# Fitting an antibody to the charges and nonpolar patches of a DUF1971 domain

A lysine or arginine on a protein surface is comfortable in water, and a binder that covers it must offer something in exchange. The site considered here, on a DUF1971 domain-containing protein from Alphaproteobacteria, mixed such basic side chains with glutamates, prolines and aromatic rings. An antibody Fv had to accommodate the charges while fitting the nonpolar surface between them.

Target sequence: MLNTFPNNLVRYSETSVFNEDTVPEGLQRNHKTKPGVWAKAVVTRGSIDYILEDTPEDVLRVDAGNFALIEPEVPHHVRVTGEVTFQLEFYRAQNT

Starting heavy and light chains: VH: QVQLVQSGAEVKKPGASVKVSCKASGYTFLDHTLHWVRQAPGQRLEWMGDIDIELPVIGYNQKFKGRVTITRDTSASTAYMELSSLRSEDTAVYYCARDEDGYLDSWGQGTLVTVSS VL: DIVMTQSPLSLPVTPGEPASISCRSRQSLVSPIGDNVLAWYLQKPGQSPQLLIYKASNRASGVPDRFSGSGSGTDFTLKISRVEAEDVGVYYCFQDYLFPGTFGGGTKLEIK

A model of the two together, with the target as the first chain:
């Protein structure tokens, strides 16, 4: 993680809810958000692995009731190994 | 070669809606966010919103407060911008542009929308 | 909205002479990883905008090396070392780091 979640972030969108069959391919391979775009991968059933491309051995398992923080410009991917339900929430910084 | 080809010029009356298309080629459509930007005569460029094509996820400039709708058709490699409740000040050239890592590296040719009574 | 202020608004230049365009942002455009998230676009007469500079100082593909960008934080400069006739148009700075994305007011470069 590059930083703490800035206090000027505003949620502007979210994905549909994904399961193990509907997870977009782009999330499961080297992916990053553009500058200024933050996300939370919010798990409600099962788990995902959140993996940073620079430190692939440091797997963050995210279980139901928890989330992974996706920081801008950080290469990562999501790995799904079983049944899961999760959704991405998207945030941008607002002028203060 | 990356290309963004937009639909043709339109003349609309106040209160109508317009839907502008942007057909992409020369790259993987799902891999890039597209932006919509407009320019009224003699005015600066104005950012309207963007769409992450694959997810999808859409961000709108709140200045347009519910009048703008951005969509896409992945099977046609085409994005759309619809602006409703048109006013004369909506007369502008409307552009789509491809996002490459936070920067707009390819632009459509522009679509003139004229709103007149 | 982040106000992006450009100066000058109009810039008449003799061919072969240098040109310098200023852009100021009310808030810092430095990302957490240290990048200056600011781009420069040129809109030639009758054309769509084209990307010139990204991350404040990097030339986009195909952009001649007479164009250079500099600056950091809130103050940015675009320089053209020797203006050519083809450089005529309106130059815009743009940020899409802080929501919503905003353009500067533009600088019209003209041959005098």
């Amino acid at each position: 993680m590059l930083n703490t979640f800035p206090n000027n972030l505003v949620r502007y969108s979210e994905t549909s809810v994904f399961n193990e069959d509907t997870v977009p391919e782009g999330l499961q391979r080297n992916h990053k958000t553009k500058p200024g775009v933050w996300a939370k991968a919010v798990v409600t059933r099962g788990s995902i692995d959140y993996i940073l491309e620079d430190t692939p051995e440091d797997v963050l398992r995210v279980d139901a009731g928890n989330f992974a923080l996706i920081e801008p410009e950080v290469p990562h991917h999501v790995r799904v190994t079983g049944e899961v339900t999760f959704q991405l929430e998207f945030y941008r910084a607002q002028n203060t | 070669q990356v290309q963004l080809v937009q639909s043709g010029a339109e003349v609309k009356k106040p209160g109508a809606s317009v839907k502008v298309s942007c057909k992409a080629s020369g790259y993987t459509f799902l891999d890039h966010t597209l932006h919509w930007v407009r320019q009224a005569p003699g005015q600066r460029l104005e950012w309207m919103g963007d769409i992450d094509i694959e997810l999808p996820v859409i961000g709108y400039n709140q200045k347009f407060k519910g009048r703008v709708t951005i969509t896409r058709d992945t099977s046609a490699s085409t994005a759309y911008m619809e602006l409703s409740s048109l006013r004369s000040e909506d007369t502008a050239v409307y552009y789509c542009a491809r996002d490459e890592d936070g920067y707009l590296d390819s632009w459509g040719q522009g679509t003139l929308v004229t709103v007149s009574s | 909205d982040i106000v992006m202020t450009q100066s000058p608004l109009s810039l008449p230049v003799t061919p072969g002479e240098p040109a310098s365009i200023s852009c100021r942002s009310r808030q810092s455009l430095v990302s957490p990883i240290g990048d200056n998230v600011l781009a420069w676009y040129l809109q030639k007469p009758g054309q769509s905008p084209q990307l010139l500079i990204y991350k404040a100082s990097n030339r986009a593909s195909g952009v001649p090396d007479r164009f250079s960008g500099s600056g950091s934080g809130t103050d940015f400069t675009l320089k053209i070392s020797r203006v050519e006739a083809e450089d005529v148009g309106v130059y815009y700075c743009f940020q899409d780091y802080l929501f919503p994305g905003t353009f500067g007011g533009g600088t019209k470069l003209e041959i005098k």

Residues are numbered sequentially along each chain, and antibody residues are marked heavy or light. All structures and effects here came from a prediction model, and real binding may differ. Each variant was compared with the parent sequence, meaning the best design up to that point.

## Heavy T33V

Heavy Thr33, in CDR-H1, only grazed the target's Lys34. Changing it to valine left predicted binding about the same, and the parent sequence was kept. The valine made no lasting contact, which suggests that the threonine hydroxyl it replaced had contributed little.

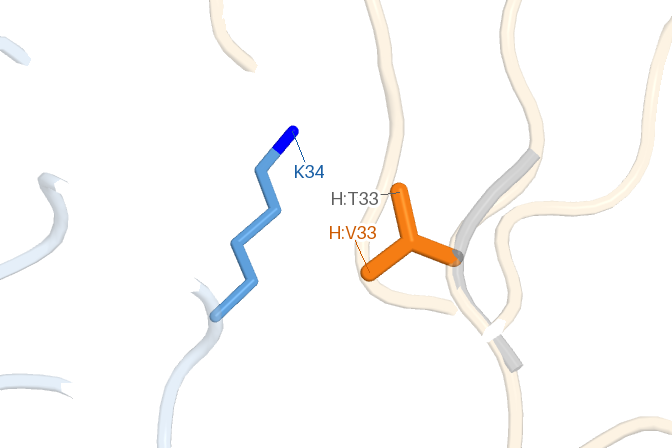
Heavy T33V near the target's Lys34, with the old side chain in gray, the new one in orange and target residues in blue. These views use one predicted model apiece and draw its polar contacts as dashes; the text counts only contacts that most of the models share.

## Light F99T

In CDR-L3, light Phe99 lay against the target's Arg92 and made a backbone-to-backbone hydrogen bond with target Ala93. Threonine here was predicted to weaken binding greatly, and the model could no longer place the antibody reliably. A small, polar side chain probably could not replace the broad nonpolar surface resting on the arginine.

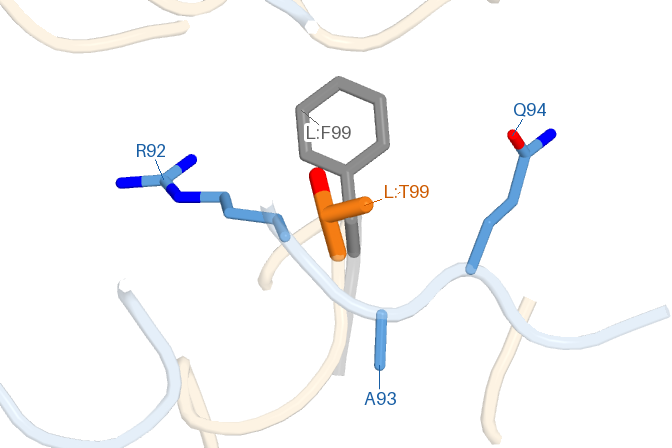
Light F99T with the target's Arg92, Ala93 and Gln94.

## Heavy D50A

Heavy Asp50, in CDR-H2, formed salt bridges with both Lys34 and Arg92 of the target. With alanine in its place, the antibody was far less likely to bind, by the model, and no trustworthy complex emerged. Removing the carboxylate presumably left two positive charges without a shared partner.

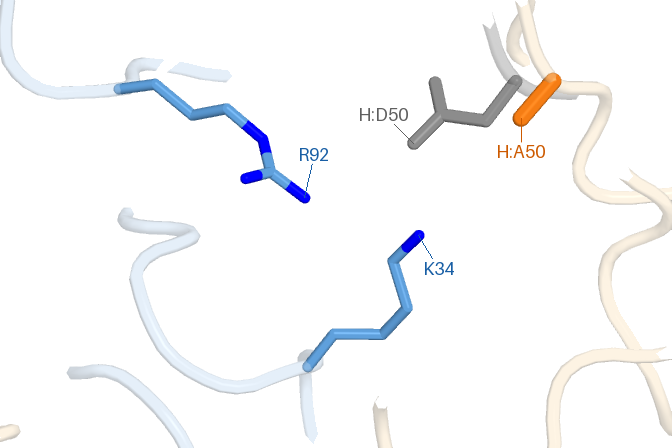
Heavy D50A with the target's Lys34 and Arg92.

## Heavy I58W

Heavy Ile58, also in CDR-H2, brushed the target's Tyr12 and Ser13. The tryptophan variant ranked worse and was dropped.

Its backbone did hydrogen-bond to target Ser13, and contacts appeared elsewhere, including a salt bridge from light Asp96 to target Arg92. However, heavy His35 lost its hydrogen bond to target Lys34, and heavy Val57 lost touch with target Tyr12. The bulky ring may have shifted the fit, though this mixture of gains and losses gave no clear explanation.

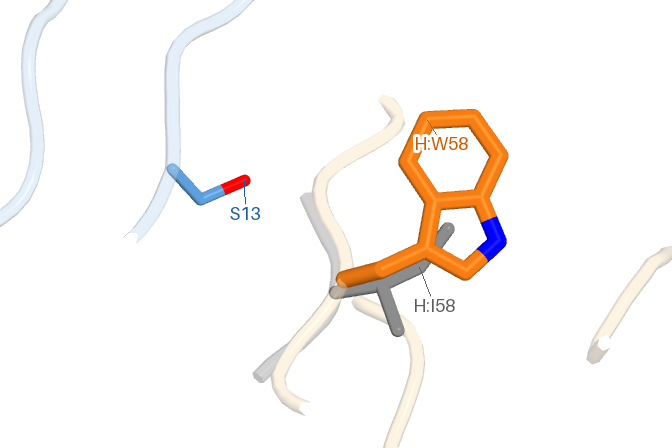
Heavy I58W with the target's Ser13.

## Heavy D50Y

This change put tyrosine in place of heavy Asp50, the partner of target Lys34 and Arg92. It was expected to reduce affinity sharply, and the placement of the antibody became uncertain. Since a small side chain and a large one had both fared badly, the missing negative charge was the simplest explanation.

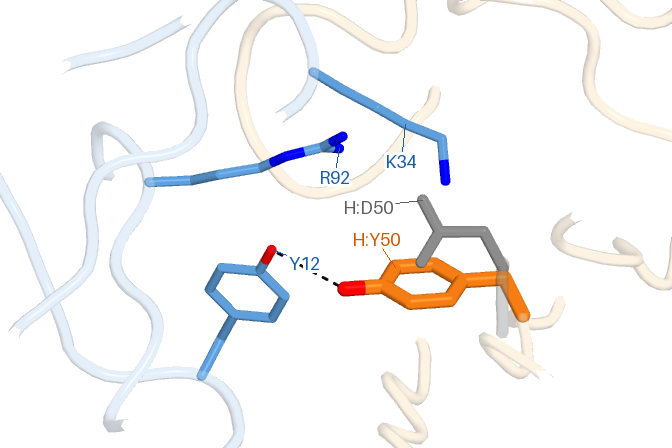
Heavy D50Y with the target's Tyr12, Lys34 and Arg92.

## Heavy V57I

Heavy Val57 sat in CDR-H2 against the target's Tyr12, Thr15 and Phe90. Isoleucine, just one carbon larger, was predicted to weaken binding, so valine stayed.

The isoleucine kept those neighbors and also reached target Ser13 and Glu14, while the hydrogen bond from heavy His35 to target Lys34 disappeared. The patch may already have been comfortably filled, with extra bulk only nudging the chain out of position.

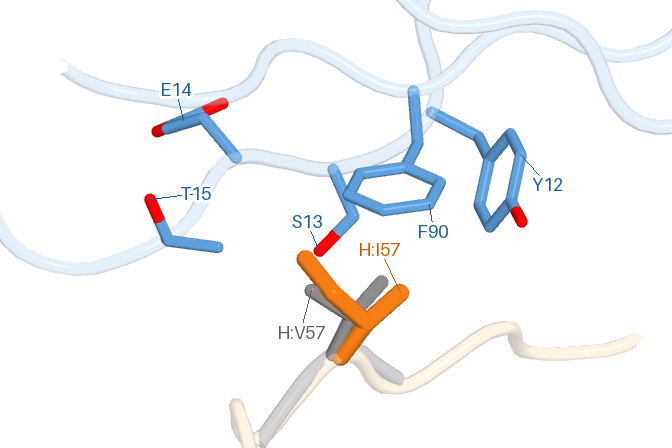
Heavy V57I with the target's Tyr12, Ser13, Glu14, Thr15 and Phe90.

## Light F99Y

Tyrosine added a hydroxyl to light Phe99, whose contacts were with target Arg92 and the backbone of Ala93. This variant ranked worse, though less severely than threonine had, and was set aside.

The ring still lay on target Arg92, but the backbone bond to Ala93 was gone, as was the contact between heavy Val57 and target Tyr12. Making room for the hydroxyl may have displaced the loop.

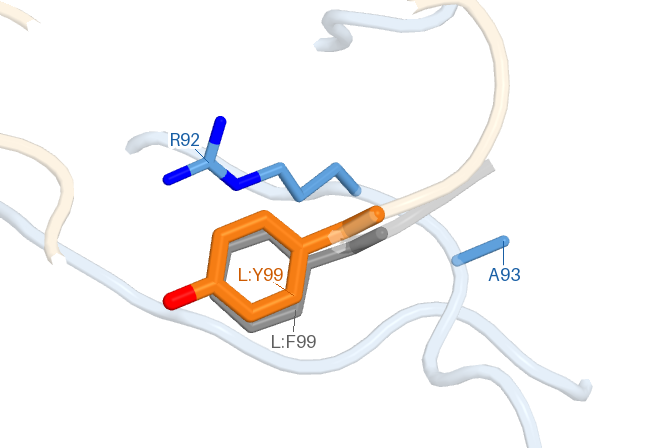
Light F99Y with the target's Arg92 and Ala93.

## Light P32Y

Light Pro32, in CDR-L1, had no consistent contact with the target. Replacing it with tyrosine was expected to enhance affinity, and this variant became the parent sequence.

The new ring nestled against target Trp38, Glu71 and Pro72 and hydrogen-bonded to Glu71. Tyrosine plausibly suited the spot because it offered both a flat face for the tryptophan and proline and a donor for the glutamate. The backbone of light Phe99 also gained a hydrogen bond to target Asn95.

Three contacts were lost: heavy His35 with target Lys34, heavy Asp50 with target Arg92, and heavy Val57 with target Tyr12. They were evidently expendable in this setting, so their loss alone probably did not explain the earlier setbacks.

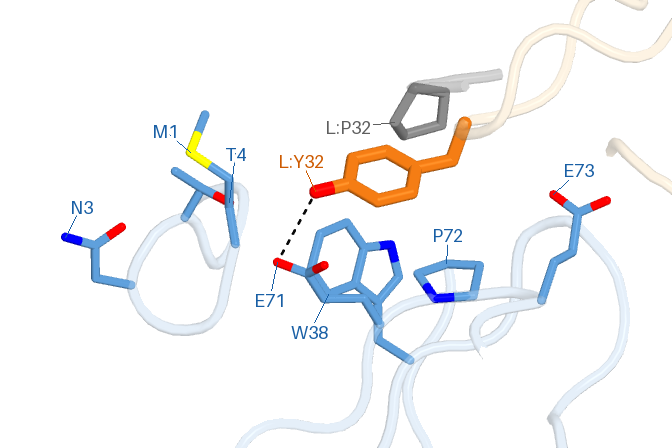
Light P32Y with target residues including Trp38, Glu71, Pro72 and Glu73.

## Light Y32M and light I33N

Two CDR-L1 residues changed together. Light Tyr32, which touched target Trp38, Glu71 and Pro72, became methionine, and light Ile33, which leaned on target Glu73, became asparagine. The pair was predicted to weaken binding substantially and was not kept.

Methionine still reached target Trp38 and Pro72 but lost Glu71, while asparagine stayed against Glu73 and added a hydrogen bond to it. Among other shifts, heavy Asp101 lost its salt bridge to target Lys32, and heavy Asp99 regained one with target Lys34. Losing the tyrosine's ring and hydroxyl was a plausible cause, but neither change was tested alone.

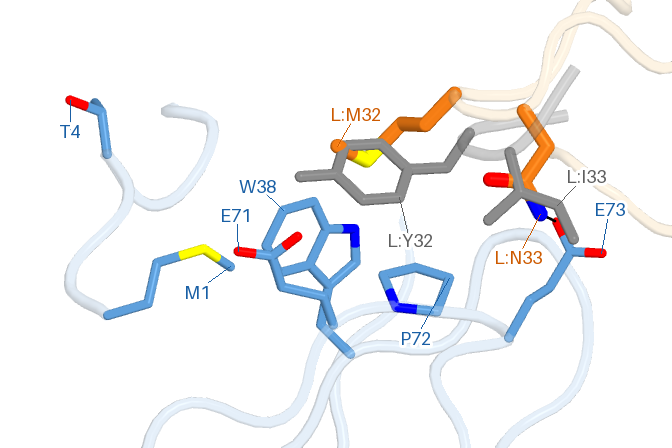
Light Y32M and I33N with target residues including Trp38, Glu71, Pro72 and Glu73.

## Light D96V

Light Asp96, in CDR-L3, formed a salt bridge with the target's Lys34. Valine made little difference to expected affinity, and the aspartate was retained.

The valine merely skimmed target Pro35, and light Phe99 picked up a contact with target Val37. Heavy Asp50 still paired with the lysine, which may explain why this carboxylate could be spared. Acids serving the same target residue were not equally important to the model.

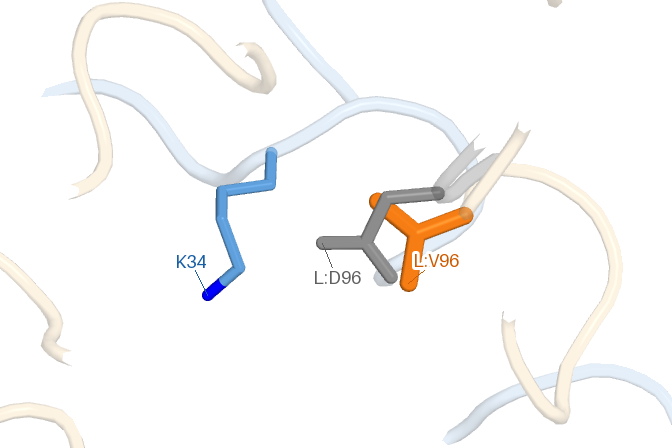
Light D96V with the target's Lys34.

## Light Y97L

Next along CDR-L3, light Tyr97 covered the target's Pro35 and Gly36. The leucine variant was more likely to bind, by the model, and took over as the parent sequence.

Leucine touched only target Pro35, so the gain came with less contact. A compact nonpolar side chain may have fitted this loop more easily than a long ring, but the contacts themselves did not show why.

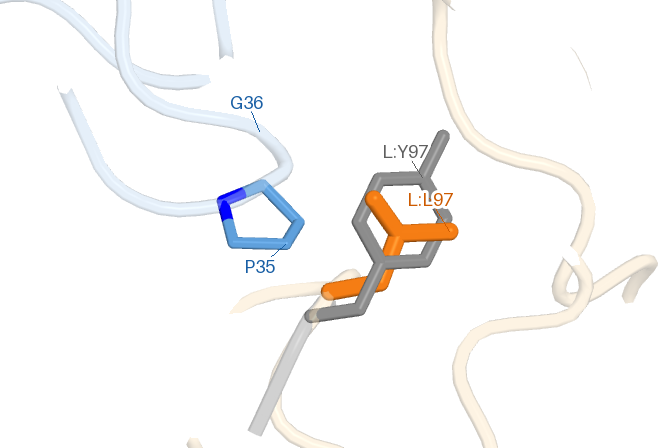
Light Y97L with the target's Pro35 and Gly36.

## Heavy P56N and heavy V57M

In CDR-H2, heavy Pro56 made glancing contact with target Glu14, and heavy Val57 now rested only on target Phe90. Changing them to asparagine and methionine, respectively, was expected to reduce affinity, and the parent sequence stood.

Asparagine found no steady partner, while methionine spread across target Ser13, Glu14, Thr15 and Phe90. As with isoleucine, a wider reach from heavy position 57 accompanied a poorer result. Removing the proline could also have loosened the loop, and the two effects could not be separated.

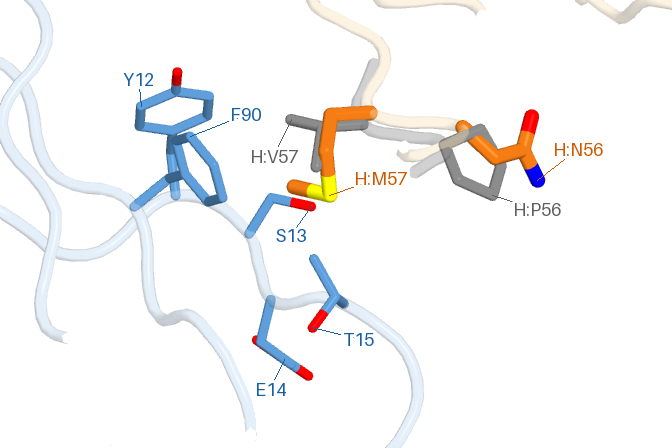
Heavy P56N and V57M with the target's Tyr12, Ser13, Glu14, Thr15 and Phe90.

## Heavy D31G

Heavy Asp31, in CDR-H1, made a salt bridge with the target's Arg29. With glycine there, the design ranked about level with the parent sequence, which was kept. Glycine offered no replacement contact, so the bridge was apparently worth little, perhaps because water could solvate both charges about as well.

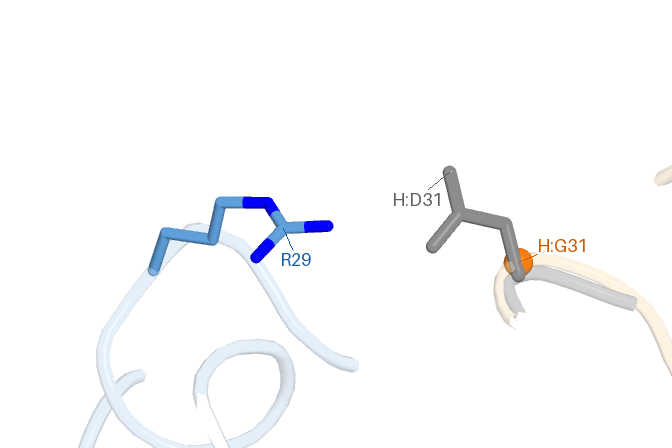
Heavy D31G with the target's Arg29.

## Light F99L and light G101A

Light Phe99, then lying on target Arg92 with its backbone bonded to target Asn95, became leucine. Light Gly101, a CDR-L3 residue with no stable target contact, became alanine. Together they were predicted to strengthen binding, and both entered the parent sequence.

Leucine fitted against target Tyr12 as well as Arg92 and made backbone-to-backbone hydrogen bonds with both Ala93 and Asn95. Across the interface, heavy Val57 regained target Thr15, the backbone of heavy Ile58 bonded to target Ser13, and heavy Asp99 paired with target Lys34.

Leucine may have let the two backbones settle together, while alanine, still without a target contact, may have stiffened the loop. The gain could only be credited to the pair.

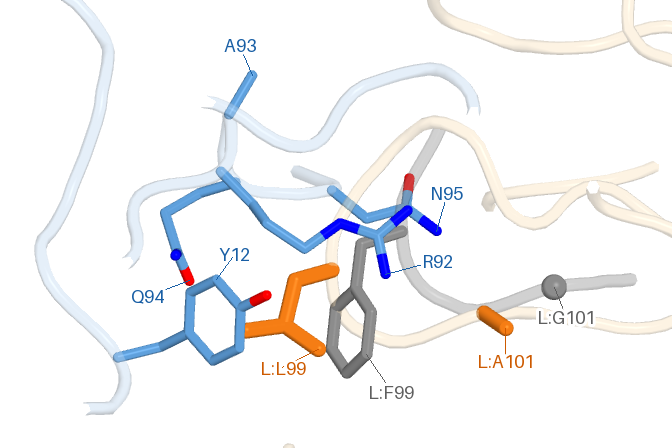
Light F99L and G101A with the target's Tyr12, Arg92, Ala93, Gln94 and Asn95.

## Light L99I

Light Leu99, with its side chain on target Tyr12 and Arg92 and its backbone bonded to Ala93 and Asn95, was exchanged for isoleucine. Predicted affinity was essentially unchanged, and leucine remained.

Isoleucine reproduced all those contacts. Because it branches at the same carbon as threonine, threonine's earlier result more likely reflected small size or polarity than branching.

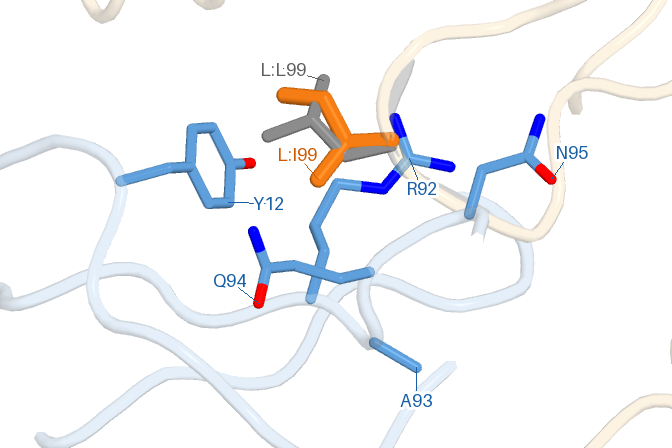
Light L99I with the target's Tyr12, Arg92, Ala93, Gln94 and Asn95.

## The resulting design

The best design carried light P32Y, Y97L, F99L and G101A, with the heavy chain unchanged. It ranked far better than the starting antibody, and the model was confident in its interface.

Final sequences: VH: QVQLVQSGAEVKKPGASVKVSCKASGYTFLDHTLHWVRQAPGQRLEWMGDIDIELPVIGYNQKFKGRVTITRDTSASTAYMELSSLRSEDTAVYYCARDEDGYLDSWGQGTLVTVSS VL: DIVMTQSPLSLPVTPGEPASISCRSRQSLVSYIGDNVLAWYLQKPGQSPQLLIYKASNRASGVPDRFSGSGSGTDFTLKISRVEAEDVGVYYCFQDLLLPATFGGGTKLEIK

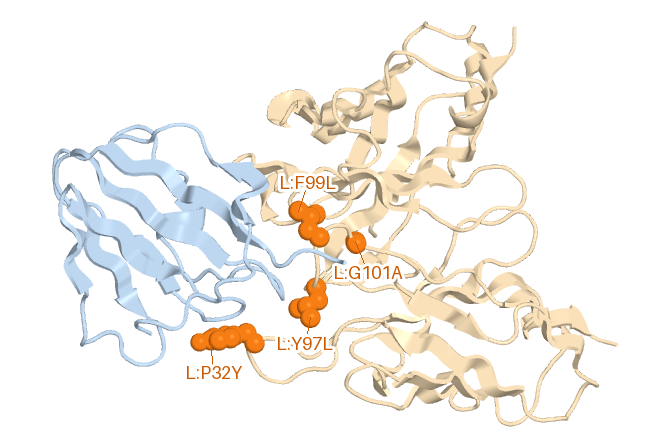
The final complex, with the target in pale blue, the antibody in pale orange and the side chains that differ from the start as orange spheres.

## What this target wants from a binder

The predictions favored an acid at heavy position 50, facing target Lys34, and strongly disfavored both neutral replacements tried. The salt bridges from heavy Asp31 and light Asp96 could each be removed at little predicted cost.

On the light chain, the model preferred tyrosine at position 32, with its ring against target Trp38 and Pro72 and a hydrogen bond to Glu71, and leucine at position 97, against target Pro35. Position 99 called for a sizable nonpolar side chain beside target Arg92, with the backbone free to pair with Ala93 and Asn95. Leucine and isoleucine served about equally alongside light Ala101, whereas threonine and tyrosine both fell short of the original phenylalanine.

Around the target's Tyr12, Thr15 and Phe90, the predictions favored keeping heavy Val57 and Ile58 and avoiding extra bulk. Larger side chains there reached more of the target, yet every variant carrying one ranked worse.